# Reading a binder's interface on a bacterial dihydrofolate reductase

The target is dihydrofolate reductase from Verrucomicrobiaceae, an enzyme that uses NADPH to reduce dihydrofolate to tetrahydrofolate. The binder is a minibinder of 87 residues.

Target: MLLTLIAAIDENRLLADARGIPWKLPRDTAHFREYTADKWLLLGRTTYEEMRGWFRTGHMPLVLSSRCGWDPEIGRVVSSVPQAIAMAEAAGQTELVCIGGGQVFAAALPYATKLLITRVHARIESQGRPVYFPHWDDSQWEDVIIWQQPADAEHALSFALHAMTRR

Starting binder: SEEELRELLYEAFEELVRERFPELGMEPLSEEEIEELFEEFENNYDDDEYDEDEDEAAFERRQVAFEIFAEAMHKYDEALAAYLKSQ

Co-folded model of the target and the binder:
């Protein structure tokens, strides 16, 4: 079974700050919505709360949390990444897609088989409360650029989608 | 035993922290800080709410330490599985 981490990061691995996502890239947004459609999703409680109302029929959120007495309105709580993987496998899923945030990406990375990373070609200065994607070892990953988007009327920044598979 | 596995996890975590922090140009963690973070991460394995009193540099150091903890945890999942297969 595949465990895929999907994220958009700047050149310093910034995912978000106090503004939320510090760029507007419609092609990346469309990519994210398309890739995550009908998938089981691994995410943290904070990310789940920020995305209330975003989930659609076909999504199955698995929320990584140790908090007692909290249950998501949609989906289930899991206590570990291996538990999430086991649940997805038992349900006949071939892919589990991790959508963040920073700590959940870090917890999932050792188990990840694929990284699907939008690399935004900028170094964004954080406006407080930064969240970063975890460090990874390039020697462990085969990196292929799937497509590139130059800056244009709808995209103030250029970016590229990288598909990375564990060697 | 569970205690033996926990001690191996701690030793792996400590070794990786001491190796990785200098490689990233970060201030090293004291023995006390390493113990405190290990206990915190051991009991919390999810996204935490942002601490408004924690500065950004401290948050980044804690986040990197958690990356290392997750790596150490994964090492044990593999070791435990290998042990059970050998039974």
């Amino acid at each position: 079974m595949l465990l895929t981490l999907i994220a958009a990061i700047d050149e310093n691995r910034l995912l978000a700050d106090a503004r939320g996502i510090p760029w507007k890239l419609p092609r990346d947004t469309a990519h994210f919505r398309e890739y995550t459609a009908d998938k089981w999703l691994l995410l943290g409680r904070t990310t789940y709360e920020e995305m209330r109302g975003w989930f659609r029929t076909g999504h199955m959120p698995l929320v990584l949390s140790s908090r007692c007495g909290w249950d998501p309105e949609i989906g289930r709580v899991v206590s570990s990444v291996p538990q999430a993987i086991a649940m997805a496998e038992a349900a006949g899923q071939t892919e589990l897609v991790c959508i963040g945030g920073g700590q959940v990406f870090a917890a999932a990375l050792p188990y990840a088989t694929k990284l699907l990373i939008t690399r935004v070609h900028a170094r964004i200065e954080s406006q407080g409360r930064p969240v970063y994607f975890p460090h990874w070892d390039d020697s462990q990953w085969e990196d292929v650029i799937i497509w590139q988007q130059p800056a244009d009327a709808e995209h103030a920044l250029s970016f590229a989608l990288h598909a990375m598979t564990r060697r | 035993s569970e205690e033996e596995l926990r001690e191996l996890l701690y030793e792996a975590f400590e070794e990786l922290v001491r190796e990785r922090f200098p490689e990233l140009g970060m201030e090293p963690l004291s023995e006390e800080e390493i113990e405190e973070l290990f206990e915190e991460f051991e009991n919390n394995y999810d996204d935490d709410e942002y601490d408004e009193d924690e500065d950004e540099a401290a948050f980044e150091r804690r986040q990197v330490a958690f990356e290392i903890f997750a790596e150490a945890m994964h090492k044990y999942d593999e070791a435990l599985a290998a042990y059970l297969k050998s039974q």

Nobody has measured binding here: the structures, and the effects of every change, come from a structure prediction model.

## The site and the starting contacts

The site on the target mixes three kinds of surface. There are arginines at Arg45, Arg67 and Arg129, a greasier patch around Leu64, Val104, Ala106 and Ala107, and a rim of prolines with Tyr111 and His135.

The binder meets it with an acidic loop and its third helix. In the starting model, loop residue Asp46 hydrogen-bonds to target Ser65 and Ser66, while binder Glu49 forms a salt bridge with target Arg67. On the helix, binder Phe66 sits against target Gln103 and Ala106, and binder Glu67 bonds to target His135. This design is the first baseline. Each round tests substitutions on the baseline of the moment, which changes only when a round beats it.

## The acidic loop

The first round is Asp47→Gln + Glu71→Ile. Loop residue Asp47 rests on target Gly44, and its side chain hydrogen-bonds to the backbone of target Gly101. Glu71, on helix 3, only grazes target Pro110. The calculation sees no real difference, so the baseline stays. Gln47 now reaches target Gln103 through its own backbone, and Ile71 still only grazes Pro110. One polar contact has replaced another, which may be why the score hardly moves.

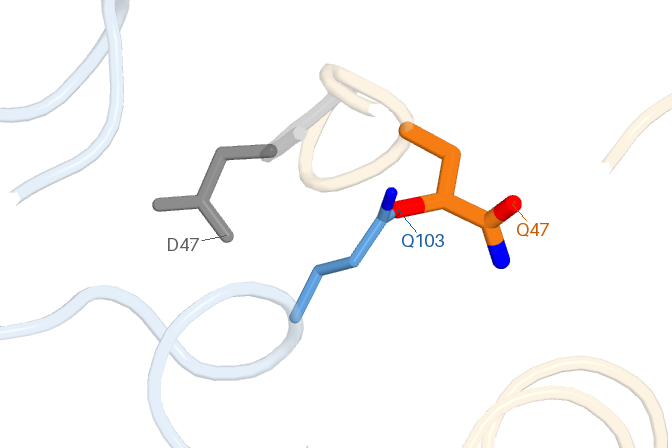
Close-up of Asp47→Gln, with the old side chain in gray, the new one in orange and target Gln103 in blue. Only one of the repeated predictions is pictured each time, with dashes for its possible hydrogen bonds; the text follows the consensus of the predictions, so the two can differ.

Next comes Asp46→Tyr + Asp48→Tyr, in the same loop. Asp46 holds target Ser65 and Ser66 through hydrogen bonds, and Asp48 has slight contact with target Thr46 and Gln103. The pair is disfavored by the calculation, and the baseline stands. Tyr46 spreads over target Leu64, Ser65, Ser79, Ser80 and Ala107, Tyr48 lies on Gln103, and the neighboring binder Asp47 takes over the serine bonds. So contact is not lacking. A plausible cost is the loss of two negative charges near the target's arginines.

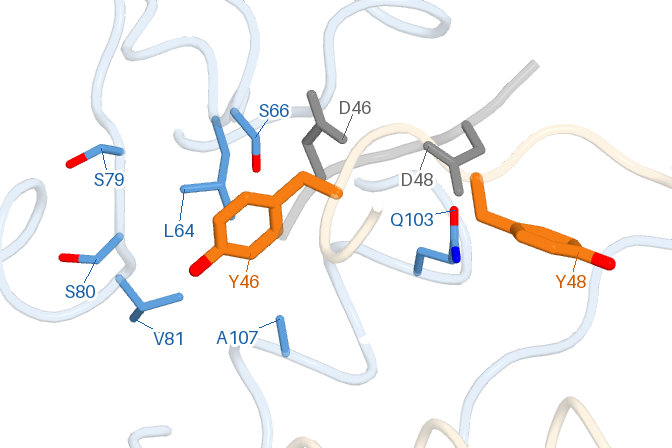
Close-up of Asp46→Tyr and Asp48→Tyr, with target residues including Leu64, Ser66, Gln103 and Ala107.

The following round is Tyr45→Arg + Tyr50→Ala. Tyr45 packs against target Leu64 and Ala107, and Tyr50 against target Arg129. By the score this is a tie, and the baseline is kept. Arg45 makes only passing contact with the target, and Ala50 has no lasting contact at all. However, the backbones of binder Asp51, Glu52 and Glu54 now hydrogen-bond to target Arg129, which may offset the lost packing.

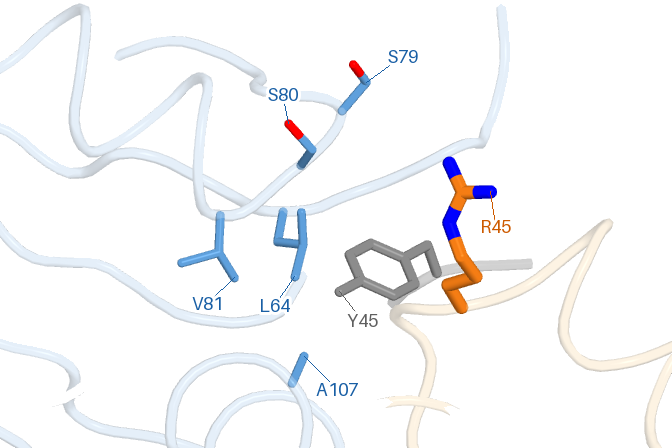
Close-up of Tyr45→Arg, with target Leu64, Ser79, Ser80, Val81 and Ala107.

## Where the loop meets the third helix

Glu49→Gln + Gln63→Trp touches both elements. Glu49 is the loop's salt-bridge partner for target Arg67, and Gln63, on helix 3, hydrogen-bonds to the backbone of target Tyr132. The double substitution is far inferior by the score, so the baseline holds. Trp63 does gain a broad contact with target Gly102, Gln103, Val131 and Tyr132, but Gln49 merely brushes Gln103. Glutamine is neutral and cannot keep a salt bridge with Arg67, a likely part of the loss, though the round cannot separate the two changes.

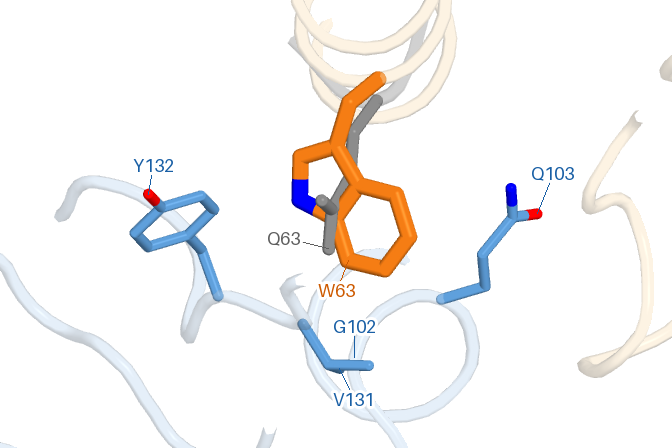
Close-up of Gln63→Trp, with target Gly102, Gln103, Val131 and Tyr132.

A larger set follows: Asp47→Leu + Tyr50→Phe + Gln63→Tyr + Glu71→Leu. The old residues touch, in turn, target Gly44 and Gly101, target Arg129, the backbone of target Tyr132, and, faintly, target Pro110. Together the four underperform in silico, and the baseline is unchanged. Leu47 packs on target Leu64, Gln103 and Val104, Phe50 shifts from Arg129 to Gln103, Tyr63 keeps its bond to Tyr132, and Leu71 settles on Pro110. The added greasy contact evidently does not pay for itself. Perhaps the loss of two more acids matters near so many arginines, but four changes at once leave this open.

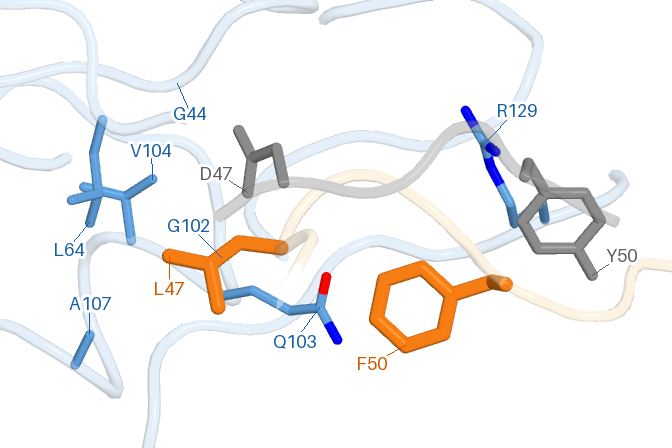
Close-up of Asp47→Leu and Tyr50→Phe, with target residues including Leu64, Gln103, Val104 and Arg129.

The next round is Tyr45→His + Phe59→Tyr. Tyr45 still packs on target Leu64 and Ala107, and Phe59, on helix 3, only skims target Pro130. This pair is favored by the calculation and becomes the new baseline. His45 now rests on target Ser66. Tyr59 packs on target Arg129, and its side chain hydrogen-bonds to the backbone of Pro130, while binder Gln63 loses its bond to Tyr132. Tyrosine's hydroxyl allows a hydrogen bond that phenylalanine cannot make, a reasonable but unisolated explanation.

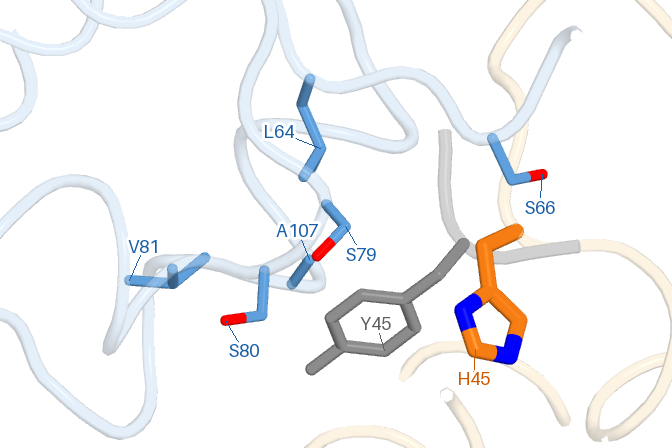
Close-up of Tyr45→His, with target Leu64, Ser66, Ser79, Ser80, Val81 and Ala107.

On that baseline comes Leu24→Tyr + His45→Phe + Val64→Leu + Met73→Gln. Leu24, on helix 1, packs on target His135. His45 sits on Ser66, and helix residues Val64 and Met73 barely reach target His135 and Tyr111. The combination outperforms the baseline in silico and replaces it. Phe45 moves into the patch of target Leu64, Gln103 and Val104, and its backbone hydrogen-bonds to Ser66. Tyr24 stays on His135, Leu64 is still marginal, and Gln73 has no steady contact. Binder Asp46 gives up its serine bonds, while Asp47 bonds to the backbone of Arg45. A greasy ring suits a greasy patch, so Phe45 may contribute, but the credit belongs to the group.

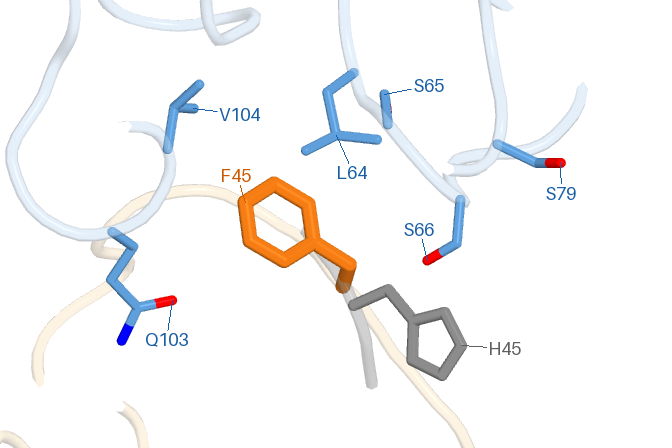
Close-up of His45→Phe, with target Leu64, Ser65, Ser66, Ser79, Gln103 and Val104.

## The face of the third helix

Phe66→Tyr + Glu67→Tyr changes two neighbors. Phe66 packs on target Gln103, Ala106 and Ala107; Glu67 packs on Pro134 and hydrogen-bonds to His135. The pair is expected to hurt, and the baseline remains. Tyr66 keeps only Gln103, while Tyr67 covers target Gly102, Gln103, Ala106 and Pro134 and bonds to the backbone of Tyr132. Binder His74 also loses its bond to the backbone of Pro110. Tyr67 gives up the acid that had bonded to His135, which may outweigh its wider contact.

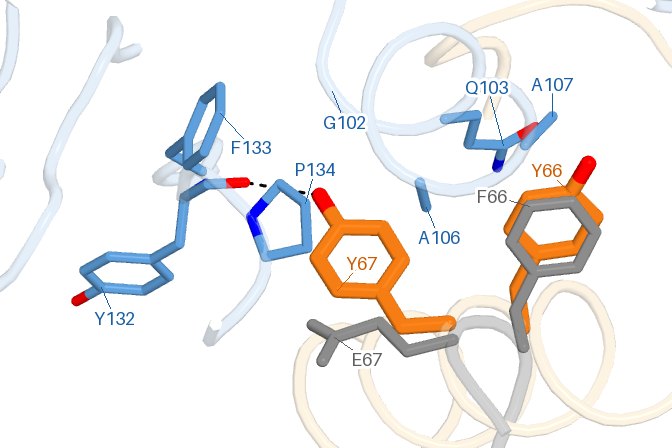
Close-up of Glu67→Tyr and Phe66→Tyr, with target residues including Gln103, Ala106, Ala107 and Pro134.

Then Phe45→Leu + His74→Phe. Phe45 fills the patch at target Leu64, Gln103 and Val104, and His74 packs on Pro110 and Tyr111 while bonding to Pro110's backbone. The score calls it even, leaving the baseline in place. Leu45 slides to target Ser65, Ser66 and Ser79 and retains a backbone bond to Ser66. Phe74 keeps the packing but not the hydrogen bond. Binder Asp46 trades its salt bridge with Arg67 for contacts with Ser65 and Ser66, so gains and losses may simply cancel.

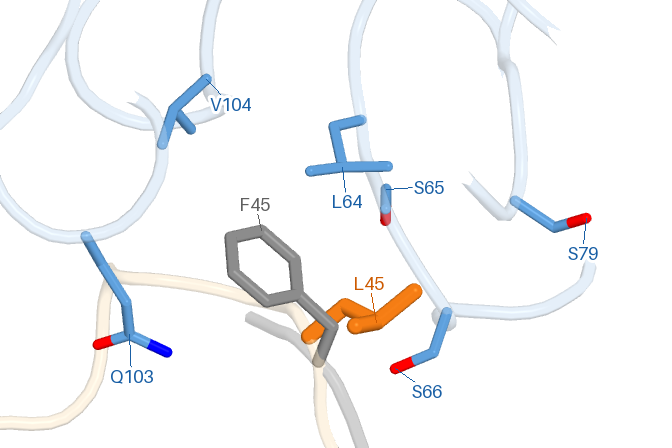
Close-up of Phe45→Leu, with target Leu64, Ser65, Ser66, Ser79, Gln103 and Val104.

The next round joins Tyr59→Asp + Glu67→Tyr. Tyr59 packs on target Arg129 and Pro130 and bonds to the latter's backbone; Glu67 serves Pro134 and His135. It is strongly disfavored by the calculation, and the baseline survives. The model no longer places this binder reliably, so there are no new contacts to interpret. Both changes discard side chains that had hydrogen-bonded to the target, which may be part of the trouble.

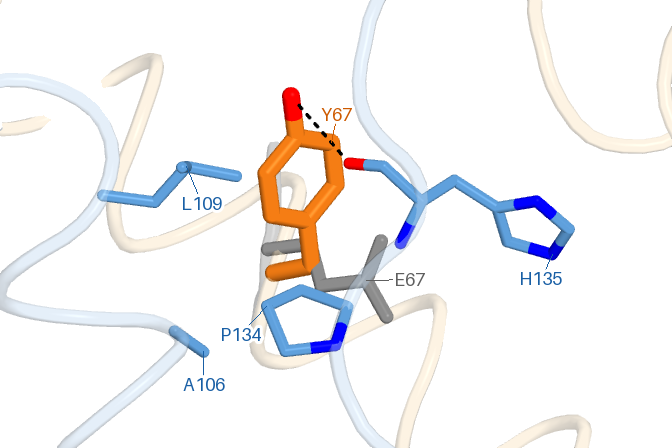
Close-up of Glu67→Tyr, with target Ala106, Leu109, Pro134 and His135.

Glu56→Trp + Gln63→Leu tests two helix positions that only skim the target, at Pro130 and Gln103 respectively. The outcome is a draw in silico, and the baseline stays. Trp56 lies across target Gly128, Arg129 and Pro130, as a large aromatic can, while Leu63 remains marginal. The contacts do not explain why this brings no gain.

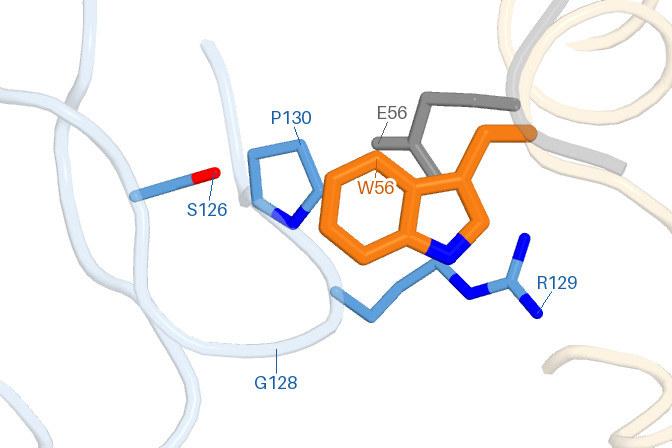
Close-up of Glu56→Trp, with target Ser126, Gly128, Arg129 and Pro130.

Tyr59→Arg + Leu64→Phe follows. Tyr59 has its contacts at Arg129 and Pro130, and Leu64 just reaches His135. Neither better nor worse by the score, the pair leaves the baseline alone. Arg59 loses steady contact, plausibly because it faces another positive charge at Arg129, and binder Glu54 loses its backbone bond there. Phe64, meanwhile, packs on His135.

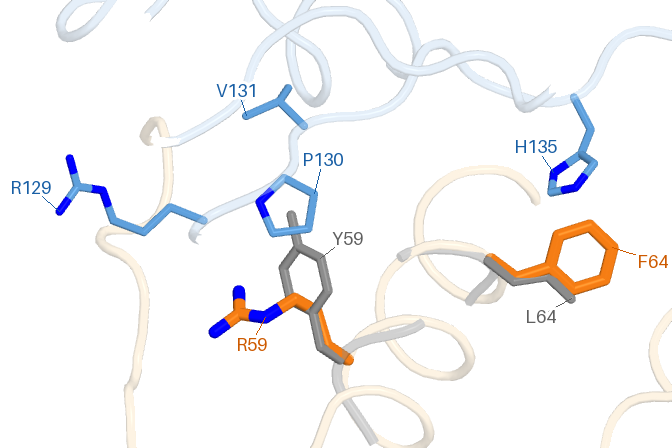
Close-up of Tyr59→Arg and Leu64→Phe, with target Arg129, Pro130, Val131 and His135.

Glu49→Met + Phe66→Leu pairs loop with helix. Glu49 now bridges both target Arg45 and Arg67, and Phe66 packs on Gln103, Ala106 and Ala107. The calculation rates the pair inferior, and the baseline is retained. Met49 barely meets Gln103, and Leu66 loses Ala107. Uncharged methionine cannot form either salt bridge, the likeliest single cost.

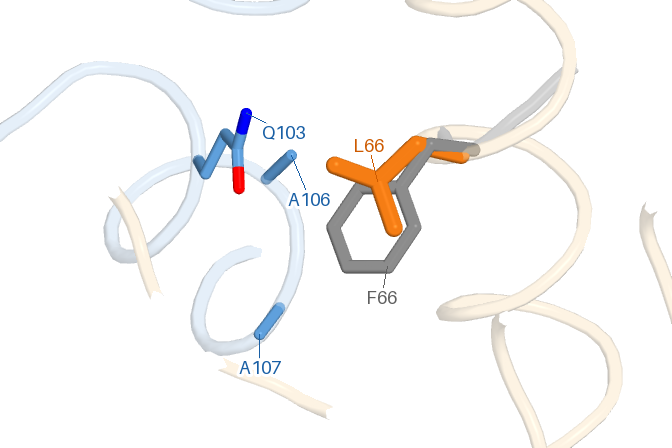
Close-up of Phe66→Leu, with target Gln103, Ala106 and Ala107.

Next is Tyr24→Asn + Glu56→Thr + Tyr59→Asp + Phe66→Tyr. Tyr24 packs on target His135, Glu56 grazes Pro130, and Tyr59 and Phe66 hold their usual places. The set is expected to hurt badly, so the baseline stands. Asn24 and Asp59 have only faint contact, Thr56 none that lasts, yet Tyr66 keeps all three of its partners. Two aromatic side chains have given way to small polar ones, a probable source of the loss.

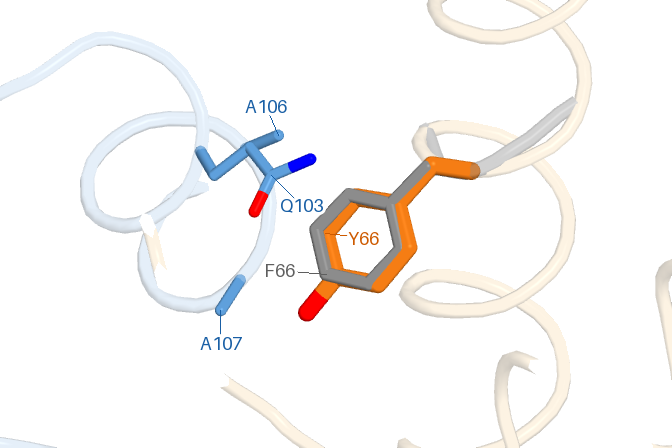
Close-up of Phe66→Tyr, with target Gln103, Ala106 and Ala107.

## The first helix, away from the target

Leu8→Gln + Leu9→Lys lies on helix 1, where neither leucine has steady contact with the target. The pair is superior by the score and becomes the baseline. Gln8 and Lys9 do not touch the target either, so the contacts offer no explanation.

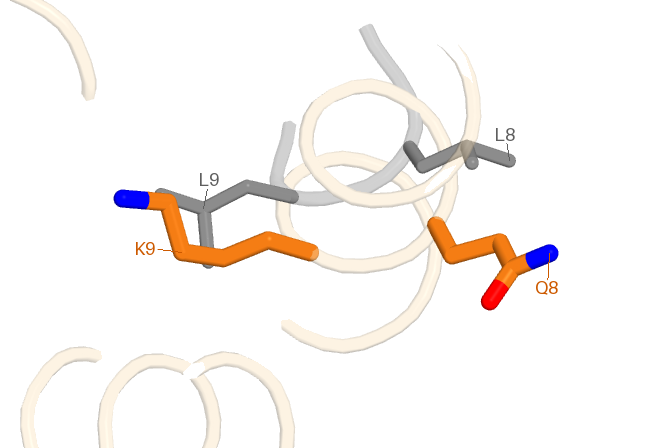
Close-up of Leu8→Gln and Leu9→Lys, with no target residue near enough to be drawn.

## What this target wants from a binder

That baseline is the best design overall, and by the score it is far superior to the starting one.

Final binder: SEEELREQKYEAFEELVRERFPEYGMEPLSEEEIEELFEEFENNFDDDEYDEDEDEAAYERRQLAFEIFAEAQHKYDEALAAYLKSQ

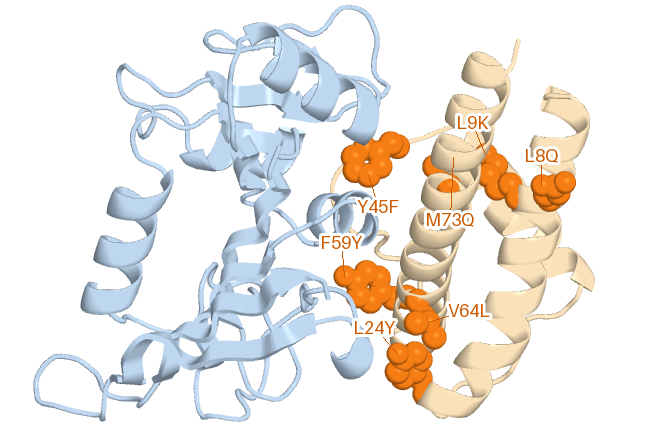
The whole final complex, with the target in pale blue, the binder in pale orange and the side chains that differ from the start as orange spheres.

The predictions favor acids in the loop. In the final model, binder Asp46 and Glu49 pair with target Arg67, and Asp47 bonds to Arg45 and Thr46. Both neutral replacements of Glu49 came in losing rounds, though always with a partner change. Asp47 tolerated glutamine, but leucine there belonged to a losing set.

At position 45, a greasy side chain facing target Leu64 and Val104 looks suitable, with some latitude: leucine in place of phenylalanine came out even. On helix 3, Phe66 is the safest choice against Gln103, Ala106 and Ala107, and Glu67 is best kept for His135, since tyrosine there appeared only in losing pairs. Tyr59 suits Arg129 and Pro130. Aspartate there is the change to avoid, having featured in two heavy losses, while arginine drew level alongside Phe64.

Finally, more contact is not automatically better. Large aromatics at positions 46, 56 and 63 gained surface without a predicted benefit, and the change at positions 8 and 9 is expected to help without touching the target at all.